Nanobody design against a Luteibacter DUF306 domain-containing protein

The target is a DUF306 domain-containing protein from an unclassified Luteibacter, and the sequence may cover just one domain of it.

Target sequence: MPPRLPGRSAGIEPWMVGYWKVSKNEDPLPPDTFGIEADGTYIMQGINCRMEVRGRAHVFDEEIFTRLILPGKGPIGFILKPDGQGNLTFTSTRTQRNAIYSKLPENPCPNGAIA

Starting nanobody, numbered sequentially along the chain: QVQLVESGGGLVQAGGSLRLSCAVSGRTSRPITVGWFRQAPGKEREFVATIDLPFDDTLYADSVKGRFTISRDTAKNMVFLQMNSLKIEDTALYYCAVLLRYSGVPNREPSEYDYWGQGTQVTVSS

The predicted pose of the binder on its target:
Amino acid sequence: MPPRLPGRSAGIEPWMVGYWKVSKNEDPLPPDTFGIEADGTYIMQGINCRMEVRGRAHVFDEEIFTRLILPGKGPIGFILKPDGQGNLTFTSTRTQRNAIYSKLPENPCPNGAIA
Amino acid sequence: QVQLVESGGGLVQAGGSLRLSCAVSGRTSRPITVGWFRQAPGKEREFVATIDLPFDDTLYADSVKGRFTISRDTAKNMVFLQMNSLKIEDTALYYCAVLLRYSGVPNREPSEYDYWGQGTQVTVSS
Repeated sequence: MPPRLPGRSAGIEPWMVGYWKVSKNEDPLPPDTFGIEADGTYIMQGINCRMEVRGRAHVFDEEIFTRLILPGKGPIGFILKPDGQGNLTFTSTRTQRNAIYSKLPENPCPNGAIA
Repeated sequence: QVQLVESGGGLVQAGGSLRLSCAVSGRTSRPITVGWFRQAPGKEREFVATIDLPFDDTLYADSVKGRFTISRDTAKNMVFLQMNSLKIEDTALYYCAVLLRYSGVPNREPSEYDYWGQGTQVTVSS
């Protein structure tokens, strides 16, 4: 019988794993790049690797739900939706603005955040 | 559609403990918030605790911090409220509620919740 409550398994599929770069951003909230690991780790990265915040990702109905704690601000989360063309999209419920992410060949910040 | 049934209420002496259960049925294939609220006679319904699933982040009203613990059992589709060190002021009808809209911000407002149980009575006596 399928579970009625969301389970603890992240549900990350292989195509989701890796690093993603914004190609269009109309909303200042989404990160410049982010990473997704197979275990459900979400890694928010700032421009020029100036920031890194780790959180969690879970998949439901092929959409990626993220959750992280922003330093000094508290919890925040996003929903990333596949566009059917190899990209992920985010639409702000506040502003109706979009961000589109395309997959990168590798981690753009392999040494973490740069002070 | 989501249906909620609370249980575990009853009469307990001050300083005692109870565990409330919320059985969740229907499909919840998206992240949800499950909340406990309470309403004492003559008072408005007030926030007690929430748990955001699947991430298990929790939030508590100041009046219950350190005494109450919200948790879940995914295999049984249950959310629990463990209530320790009960006080007469904890006497109320306790409700379980579900918020289906995903948000990165904790939600304490009863009006934002989509589904409600019928409540279970907790009565704390001296």

Nothing here rests on measurement; every structure and outcome is a prediction.

Trial 1. Glu109Gly leaves predicted affinity about the same. This CDR3 position makes no steady contact with the target as either glutamate or glycine, so the acidic side chain appears dispensable. The starting sequence remains the working design.

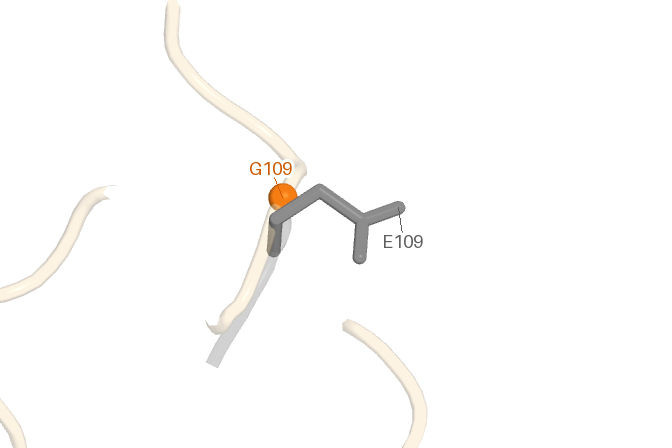
Glu109Gly has no target residue near enough to draw; in the close-ups the old side chain is gray, the new one orange and target residues blue. Each close-up shows one of several predicted models, with close polar atoms joined by dashes; the description keeps to bonds found in a majority of the models.

Trial 2. Pro31Gly, in CDR1, is neutral in the calculation. The proline rests against target Phe60 and Phe65, whereas glycine only grazes Phe65. Binder Ile32 and Asp52 also lose some packing, but binder Pro54 and Phe55 now reach target Phe65, which may offset the losses. The substitution is not kept.

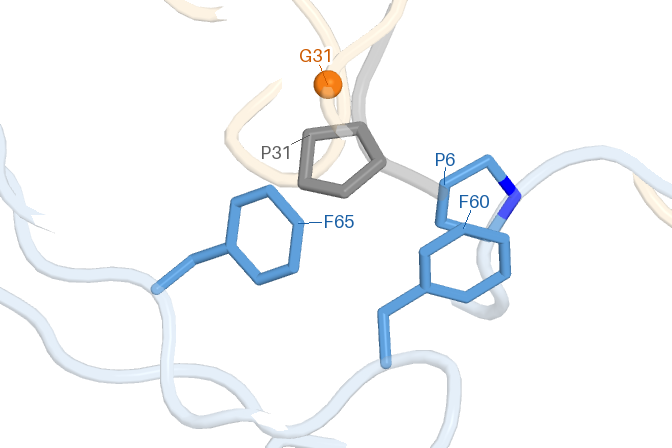
Pro31Gly with target Pro6, Phe60 and Phe65.

Trial 3. Thr33Ser is favored by the calculation. Neither residue steadily touches the target, but the neighboring CDR1 contacts change. Binder Arg30 gains a salt bridge to target Asp61, binder Ile32 moves from target Pro6 to Phe65, and binder Pro31 leaves target Phe60 and Phe65. Removing threonine's methyl group may let the loop settle differently. This variant becomes the working design.

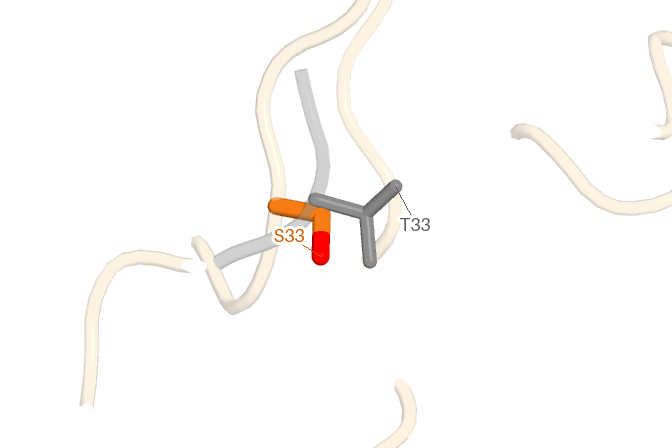
Thr33Ser, with no target residue close enough to be drawn.

Trial 4. With Arg30Ile, predicted affinity is much lower. The CDR1 arginine lies against target Phe60 and forms salt bridges with target Asp61 and Glu63; isoleucine just brushes Phe60. The binder shifts, and although its Pro31 returns to target Phe60 and Phe65, its Ile32, Leu53 and Pro54 lose contacts there. This acidic patch seems to need a long, positively charged partner, and Arg30 stays.

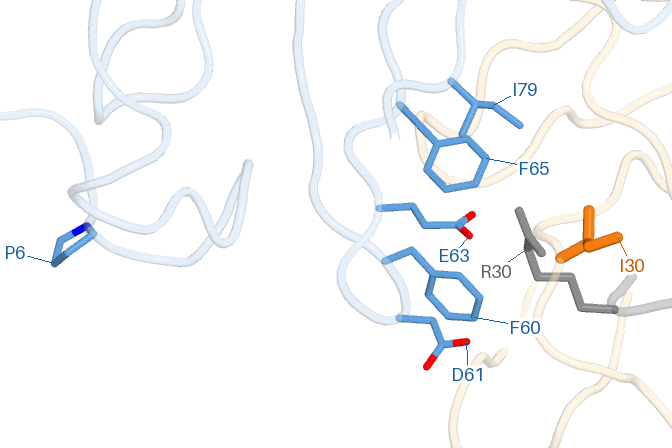
Arg30Ile with nearby target residues, including Phe60, Asp61, Glu63 and Phe65.

Trial 5. Tyr102Gly ranks lower than the working design. The CDR3 tyrosine covers target Phe65, Gly77, Phe78 and Ile79 and hydrogen-bonds to the backbone of target Thr66. Glycine makes only glancing contact with target Ile79 and Thr93, and the binder shifts. Leaving this largely nonpolar surface uncovered is the likely cost, so the substitution is dropped.

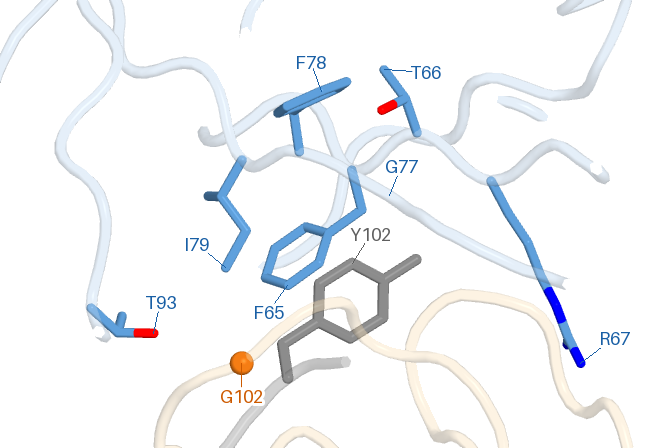
Tyr102Gly with nearby target residues, including Phe65, Thr66, Gly77, Phe78 and Ile79.

Trial 6. Tyr102Ile/Gly104Ser is expected to hurt badly. The pair replaces the aromatic ring and a CDR3 glycine whose backbone hydrogen-bonds to target Arg67, and the variant cannot be placed reliably on the target. A branched side chain may fit poorly where a flat ring sat, or serine may restrict the loop's shape; the two cannot be separated. Neither is kept.

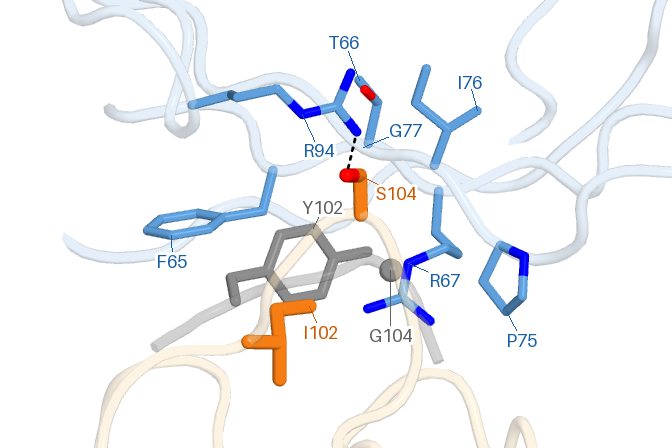
Tyr102Ile/Gly104Ser with nearby target residues, including Phe65, Thr66, Arg67 and Gly77.

Trial 7. Tyr102Phe/Glu109Gly gives higher predicted affinity. Phenylalanine gives up the hydrogen bond to target Thr66 but keeps the ring's nonpolar contacts and now also lies against target Thr66 and Arg67. The binder shifts, and the backbone of its Ser103 gains a hydrogen bond to Arg67. Position 109 still has no steady contact and Glu109Gly was neutral in trial 1, so Phe102 is the likelier source of the gain. Both substitutions enter the working design.

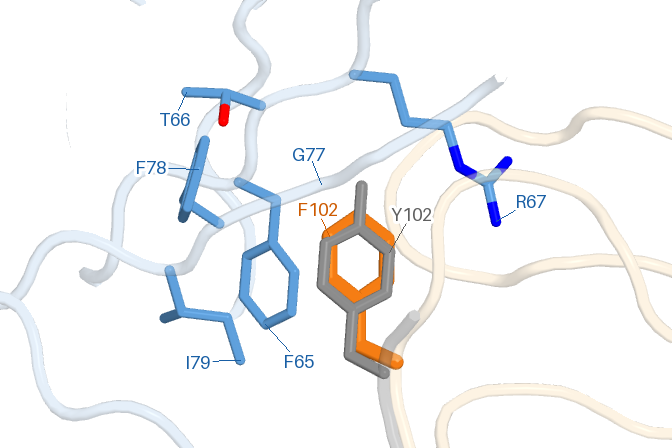
Tyr102Phe with target Phe65, Thr66, Arg67, Gly77, Phe78 and Ile79.

Trial 8. The calculation disfavors Pro54Leu/Asp57Leu, both in CDR2. Pro54 sits against target Phe60 and Phe65, its backbone hydrogen-bonded to target His58. Leu54 touches target Pro6, His58 and Phe65 but loses Phe60 and that bond. Leu57 trades salt bridges to target Arg56 and Arg67 for packing against Arg67 and Pro75. The binder shifts, and its Arg30 parts from target Asp61. The new nonpolar contacts apparently do not repay the polar losses, though either substitution could be responsible. Both are discarded.

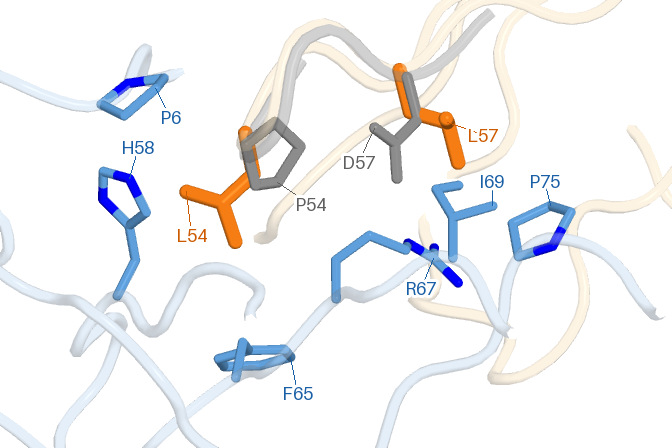
Pro54Leu/Asp57Leu with target residues including His58, Phe65, Arg67 and Pro75, the old binder laid onto the new pose.

Trial 9. Asp52Gly/Phe55Lys ranks far lower. In the working design's CDR2, Asp52 forms a salt bridge with target Arg67, and Phe55 spans target Arg56, Ala57, His58, Phe65, Thr66 and Arg67. The variant has no dependable binding arrangement. Removing an acid and adding a lysine near these arginines plausibly creates repulsion, on top of the lost ring, but neither change is isolated. The working design is unchanged.

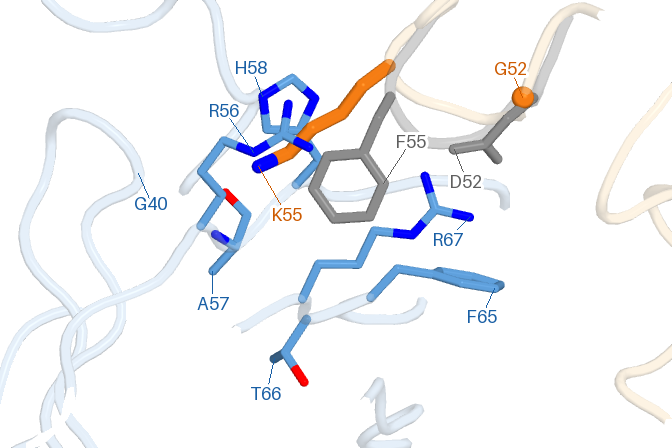
Asp52Gly/Phe55Lys, laid onto the earlier design's pose, with target residues including Arg56, His58, Phe65 and Arg67.

Trial 10. Predicted affinity is much lower with Pro54Ser. The binder adopts a different pose, in which serine touches target Arg56 and the proline's contacts with target His58, Phe60 and Phe65 are gone. A small polar residue probably supplies neither the nonpolar surface nor the backbone rigidity of proline. It is not carried forward.

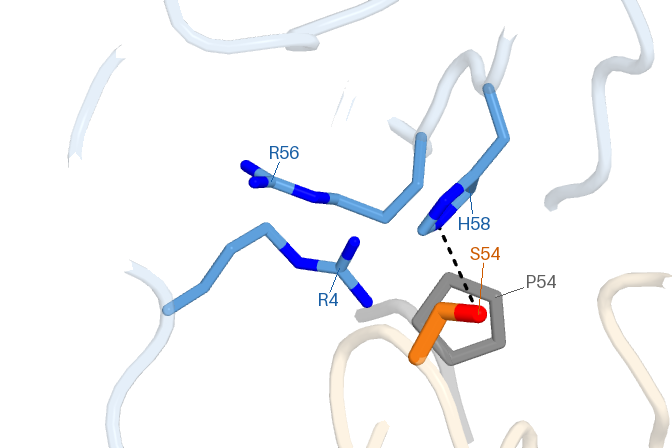
Pro54Ser with target Arg4, Arg56 and His58, the old binder laid onto the new pose.

Trial 11. Arg30Ser/Pro54Gln is strongly disfavored. It removes the arginine that pairs with target Asp61 and Glu63 and puts a polar side chain where proline met target Phe60 and Phe65. No trustworthy complex emerges. Single substitutions at each position have already proved costly, so both may contribute, and neither is kept.

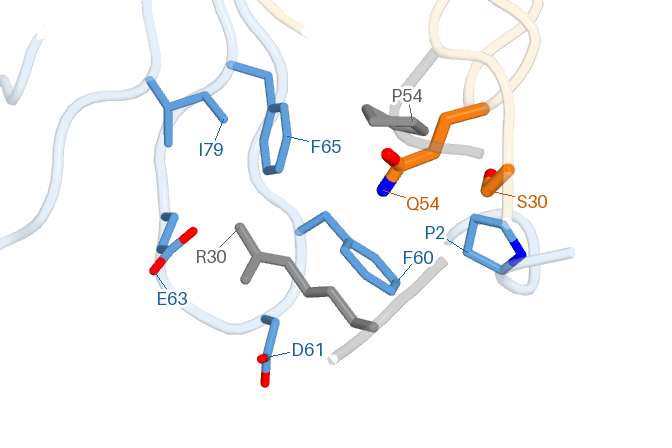
Arg30Ser/Pro54Gln with nearby target residues, including Phe60, Asp61, Glu63 and Phe65.

Trial 12. Pro54Ile ranks about level with the working design. Isoleucine preserves the backbone hydrogen bond to target His58 and the contacts with target Phe60 and Phe65, and adds packing against target Pro6 and His58. The binder shifts, and its Leu53 loses Phe60. A branched nonpolar residue can apparently stand in for proline in this setting, but with no gain, Pro54 stays.

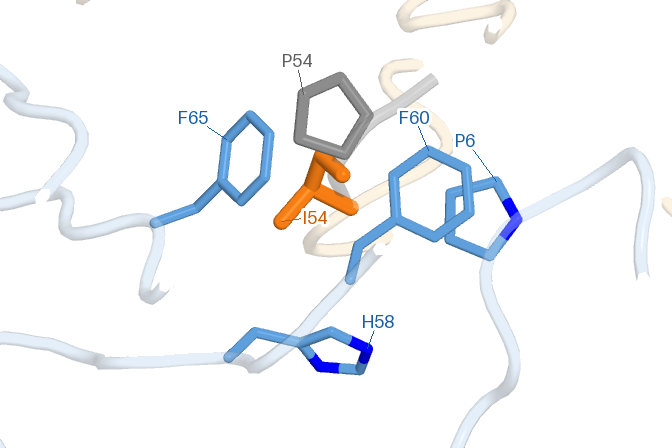
Pro54Ile with target Pro6, His58, Phe60 and Phe65.

Trial 13. Asp57Gln/Phe102Trp is expected to hurt. Glutamine offers a hydrogen bond to target Arg67 in place of the salt bridges to target Arg56 and Arg67. Tryptophan covers much the same surface as phenylalanine and hydrogen-bonds to the backbone of target Thr66. The binder shifts, and the backbone of its Ser103 switches from target Arg67 to Gly77. The lost charge, the larger ring or both could be the cause, and the pair is set aside.

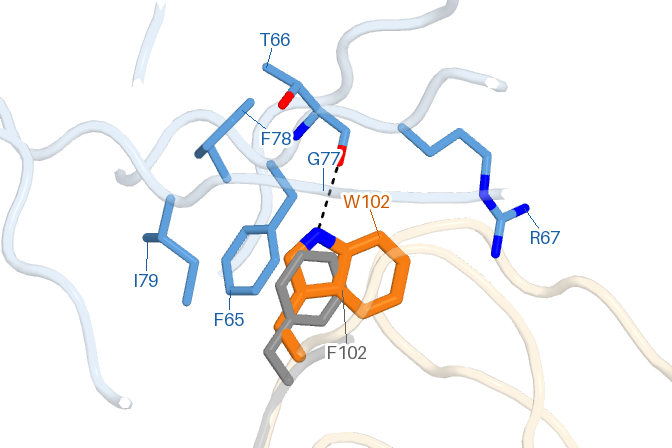
Phe102Trp with target Phe65, Thr66, Arg67, Gly77, Phe78 and Ile79.

Trial 14. Gly104Lys/Val105Asp ranks far below the working design. These CDR3 positions had supplied a backbone hydrogen bond to target Arg67 and nonpolar contact with target Pro75. The binder now sits differently, with Lys104 skimming target Gly77, Phe78 and Phe90, and Asp105 skimming Phe90. Lysine beside an arginine and aspartate against a proline both look poorly matched, though their shares are unknown. Neither is retained.

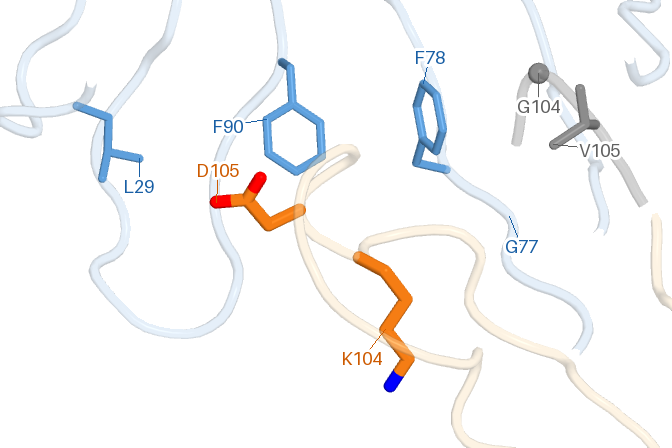
Gly104Lys/Val105Asp with target Leu29, Gly77, Phe78 and Phe90, the old binder laid onto the new pose.

Trial 15. Ser29Pro is expected to help. This CDR1 position has no steady target contact before or after, so the contacts do not explain the result. One possibility is that proline stiffens the loop next to binder Arg30. The substitution joins the working design.

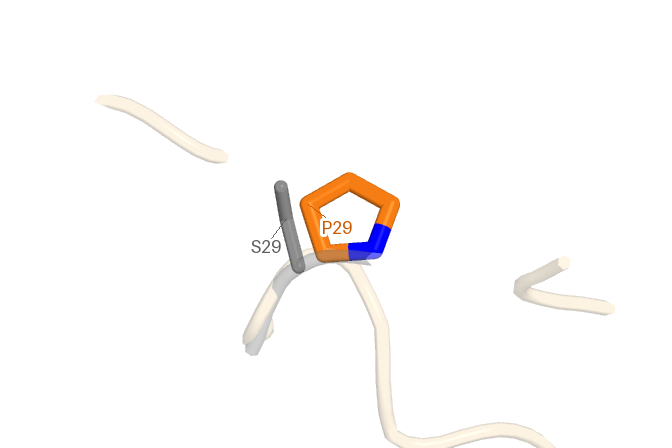
Ser29Pro, with no target residue near enough to be drawn.

Trial 16. Pro54Ile, now alongside Pro29, ranks lower. Isoleucine makes the same contacts as in trial 12, and binder Leu53 again loses target Phe60. This time, however, the proline being replaced also has a backbone hydrogen bond to target Arg8, which isoleucine lacks. That may explain why a previously neutral substitution now carries a cost, despite new binder contacts with target Leu5 and Pro6. Pro54 is retained.

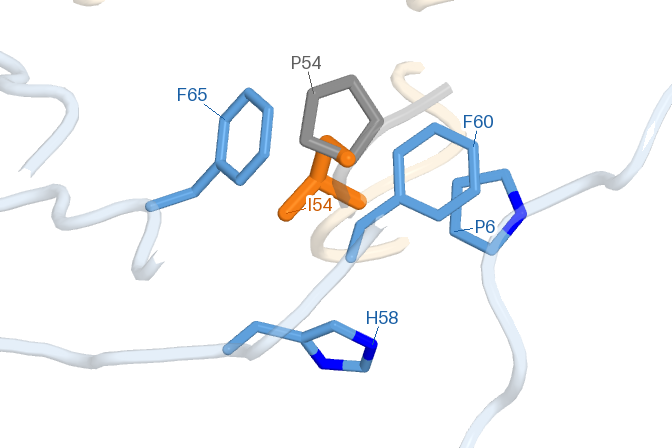
Pro54Ile with the nearby target residues Pro6, His58, Phe60 and Phe65.

Trial 17. Asp57Thr leads to much lower predicted affinity. Threonine loses the salt bridges to target Arg56 and Arg67 and scarcely reaches Arg67, while binder Phe102 and Ser103 also lose their contacts with that arginine. Aspartate may therefore hold Arg67 in place for CDR3. Leucine and glutamine, in paired substitutions, kept firmer contact with Arg67, which may be why those variants fell less. Asp57 stays.

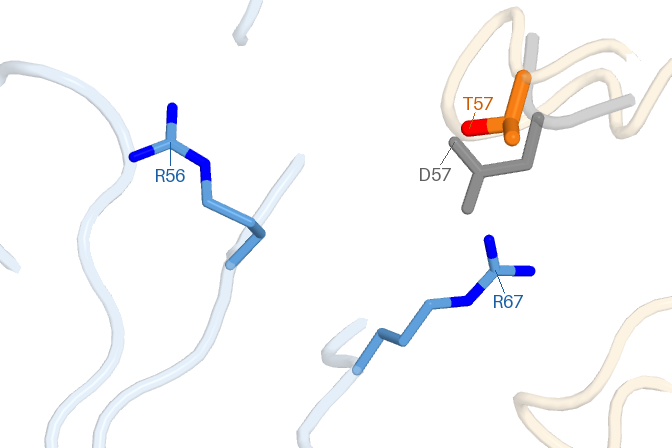
Asp57Thr with target Arg56 and Arg67.

Trial 18. The calculation strongly disfavors Arg30Tyr. Tyrosine could in principle pack against target Phe60, but it cannot replace the salt bridges to target Asp61 and Glu63, and the variant finds no reliable placement. As with isoleucine, the lost positive charge is the likely cause. The substitution is not kept.

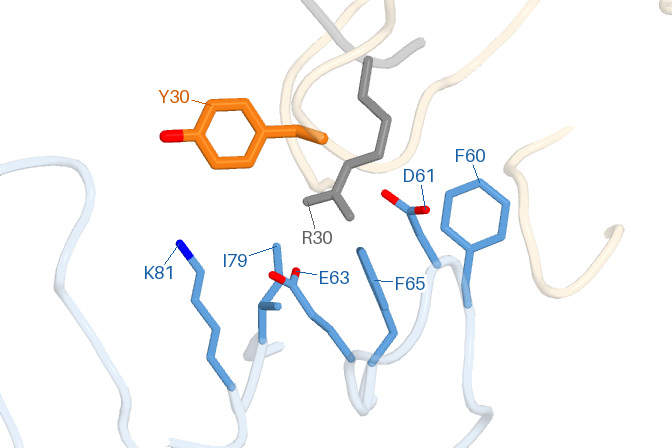
Arg30Tyr, laid onto the earlier design's pose, with target residues including Phe60, Asp61, Glu63 and Phe65.

The best design overall is the one from trial 15, carrying Ser29Pro/Thr33Ser/Tyr102Phe/Glu109Gly. It ranks far higher than the starting nanobody, and its interface is predicted with confidence.

Final sequence: QVQLVESGGGLVQAGGSLRLSCAVSGRTPRPISVGWFRQAPGKEREFVATIDLPFDDTLYADSVKGRFTISRDTAKNMVFLQMNSLKIEDTALYYCAVLLRFSGVPNRGPSEYDYWGQGTQVTVSS

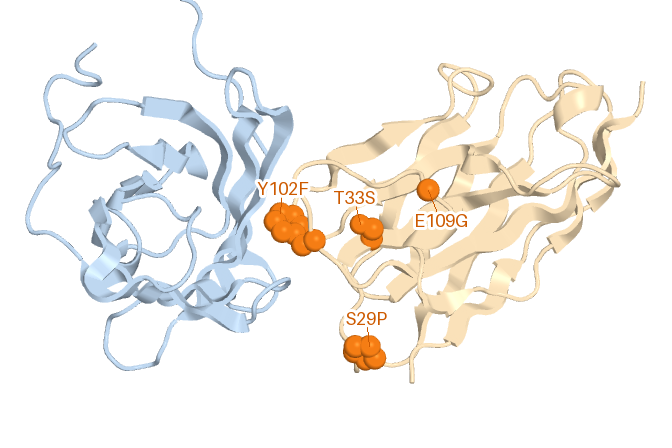
The whole final complex, with the target pale blue, the binder pale orange and side chains that differ from the start as orange spheres.

The predictions favor a binder that covers the nonpolar strand surface around target Phe60, Phe65 and Ile79 and complements the charges beside it. Target Asp61 and Glu63 call for a long, positive side chain, supplied by binder Arg30. Target Arg56 and Arg67 call for acids, above all the individually tested Asp57. Binder Asp52 also pairs with Arg67, and binder Asp56 with target Arg8, although neither is tested alone.

For packing, the calculation favors an aromatic ring at binder position 102, where phenylalanine does best and the tyrosine hydroxyl appears unnecessary. Proline is preferred at binder position 54, against target Phe60 and Phe65, with isoleucine at best its equal. Binder Phe55 across the central strands, Gly104 beside target Arg67 and Val105 against target Pro75 look worth keeping, though the evidence comes only from paired substitutions. Away from direct contact, binder Pro29 and Ser33 are favored, possibly because they shape CDR1.

The predictions argue against neutralizing binder position 30 or 57, removing the ring at 102, making position 54 polar, or placing lysine near target Arg67.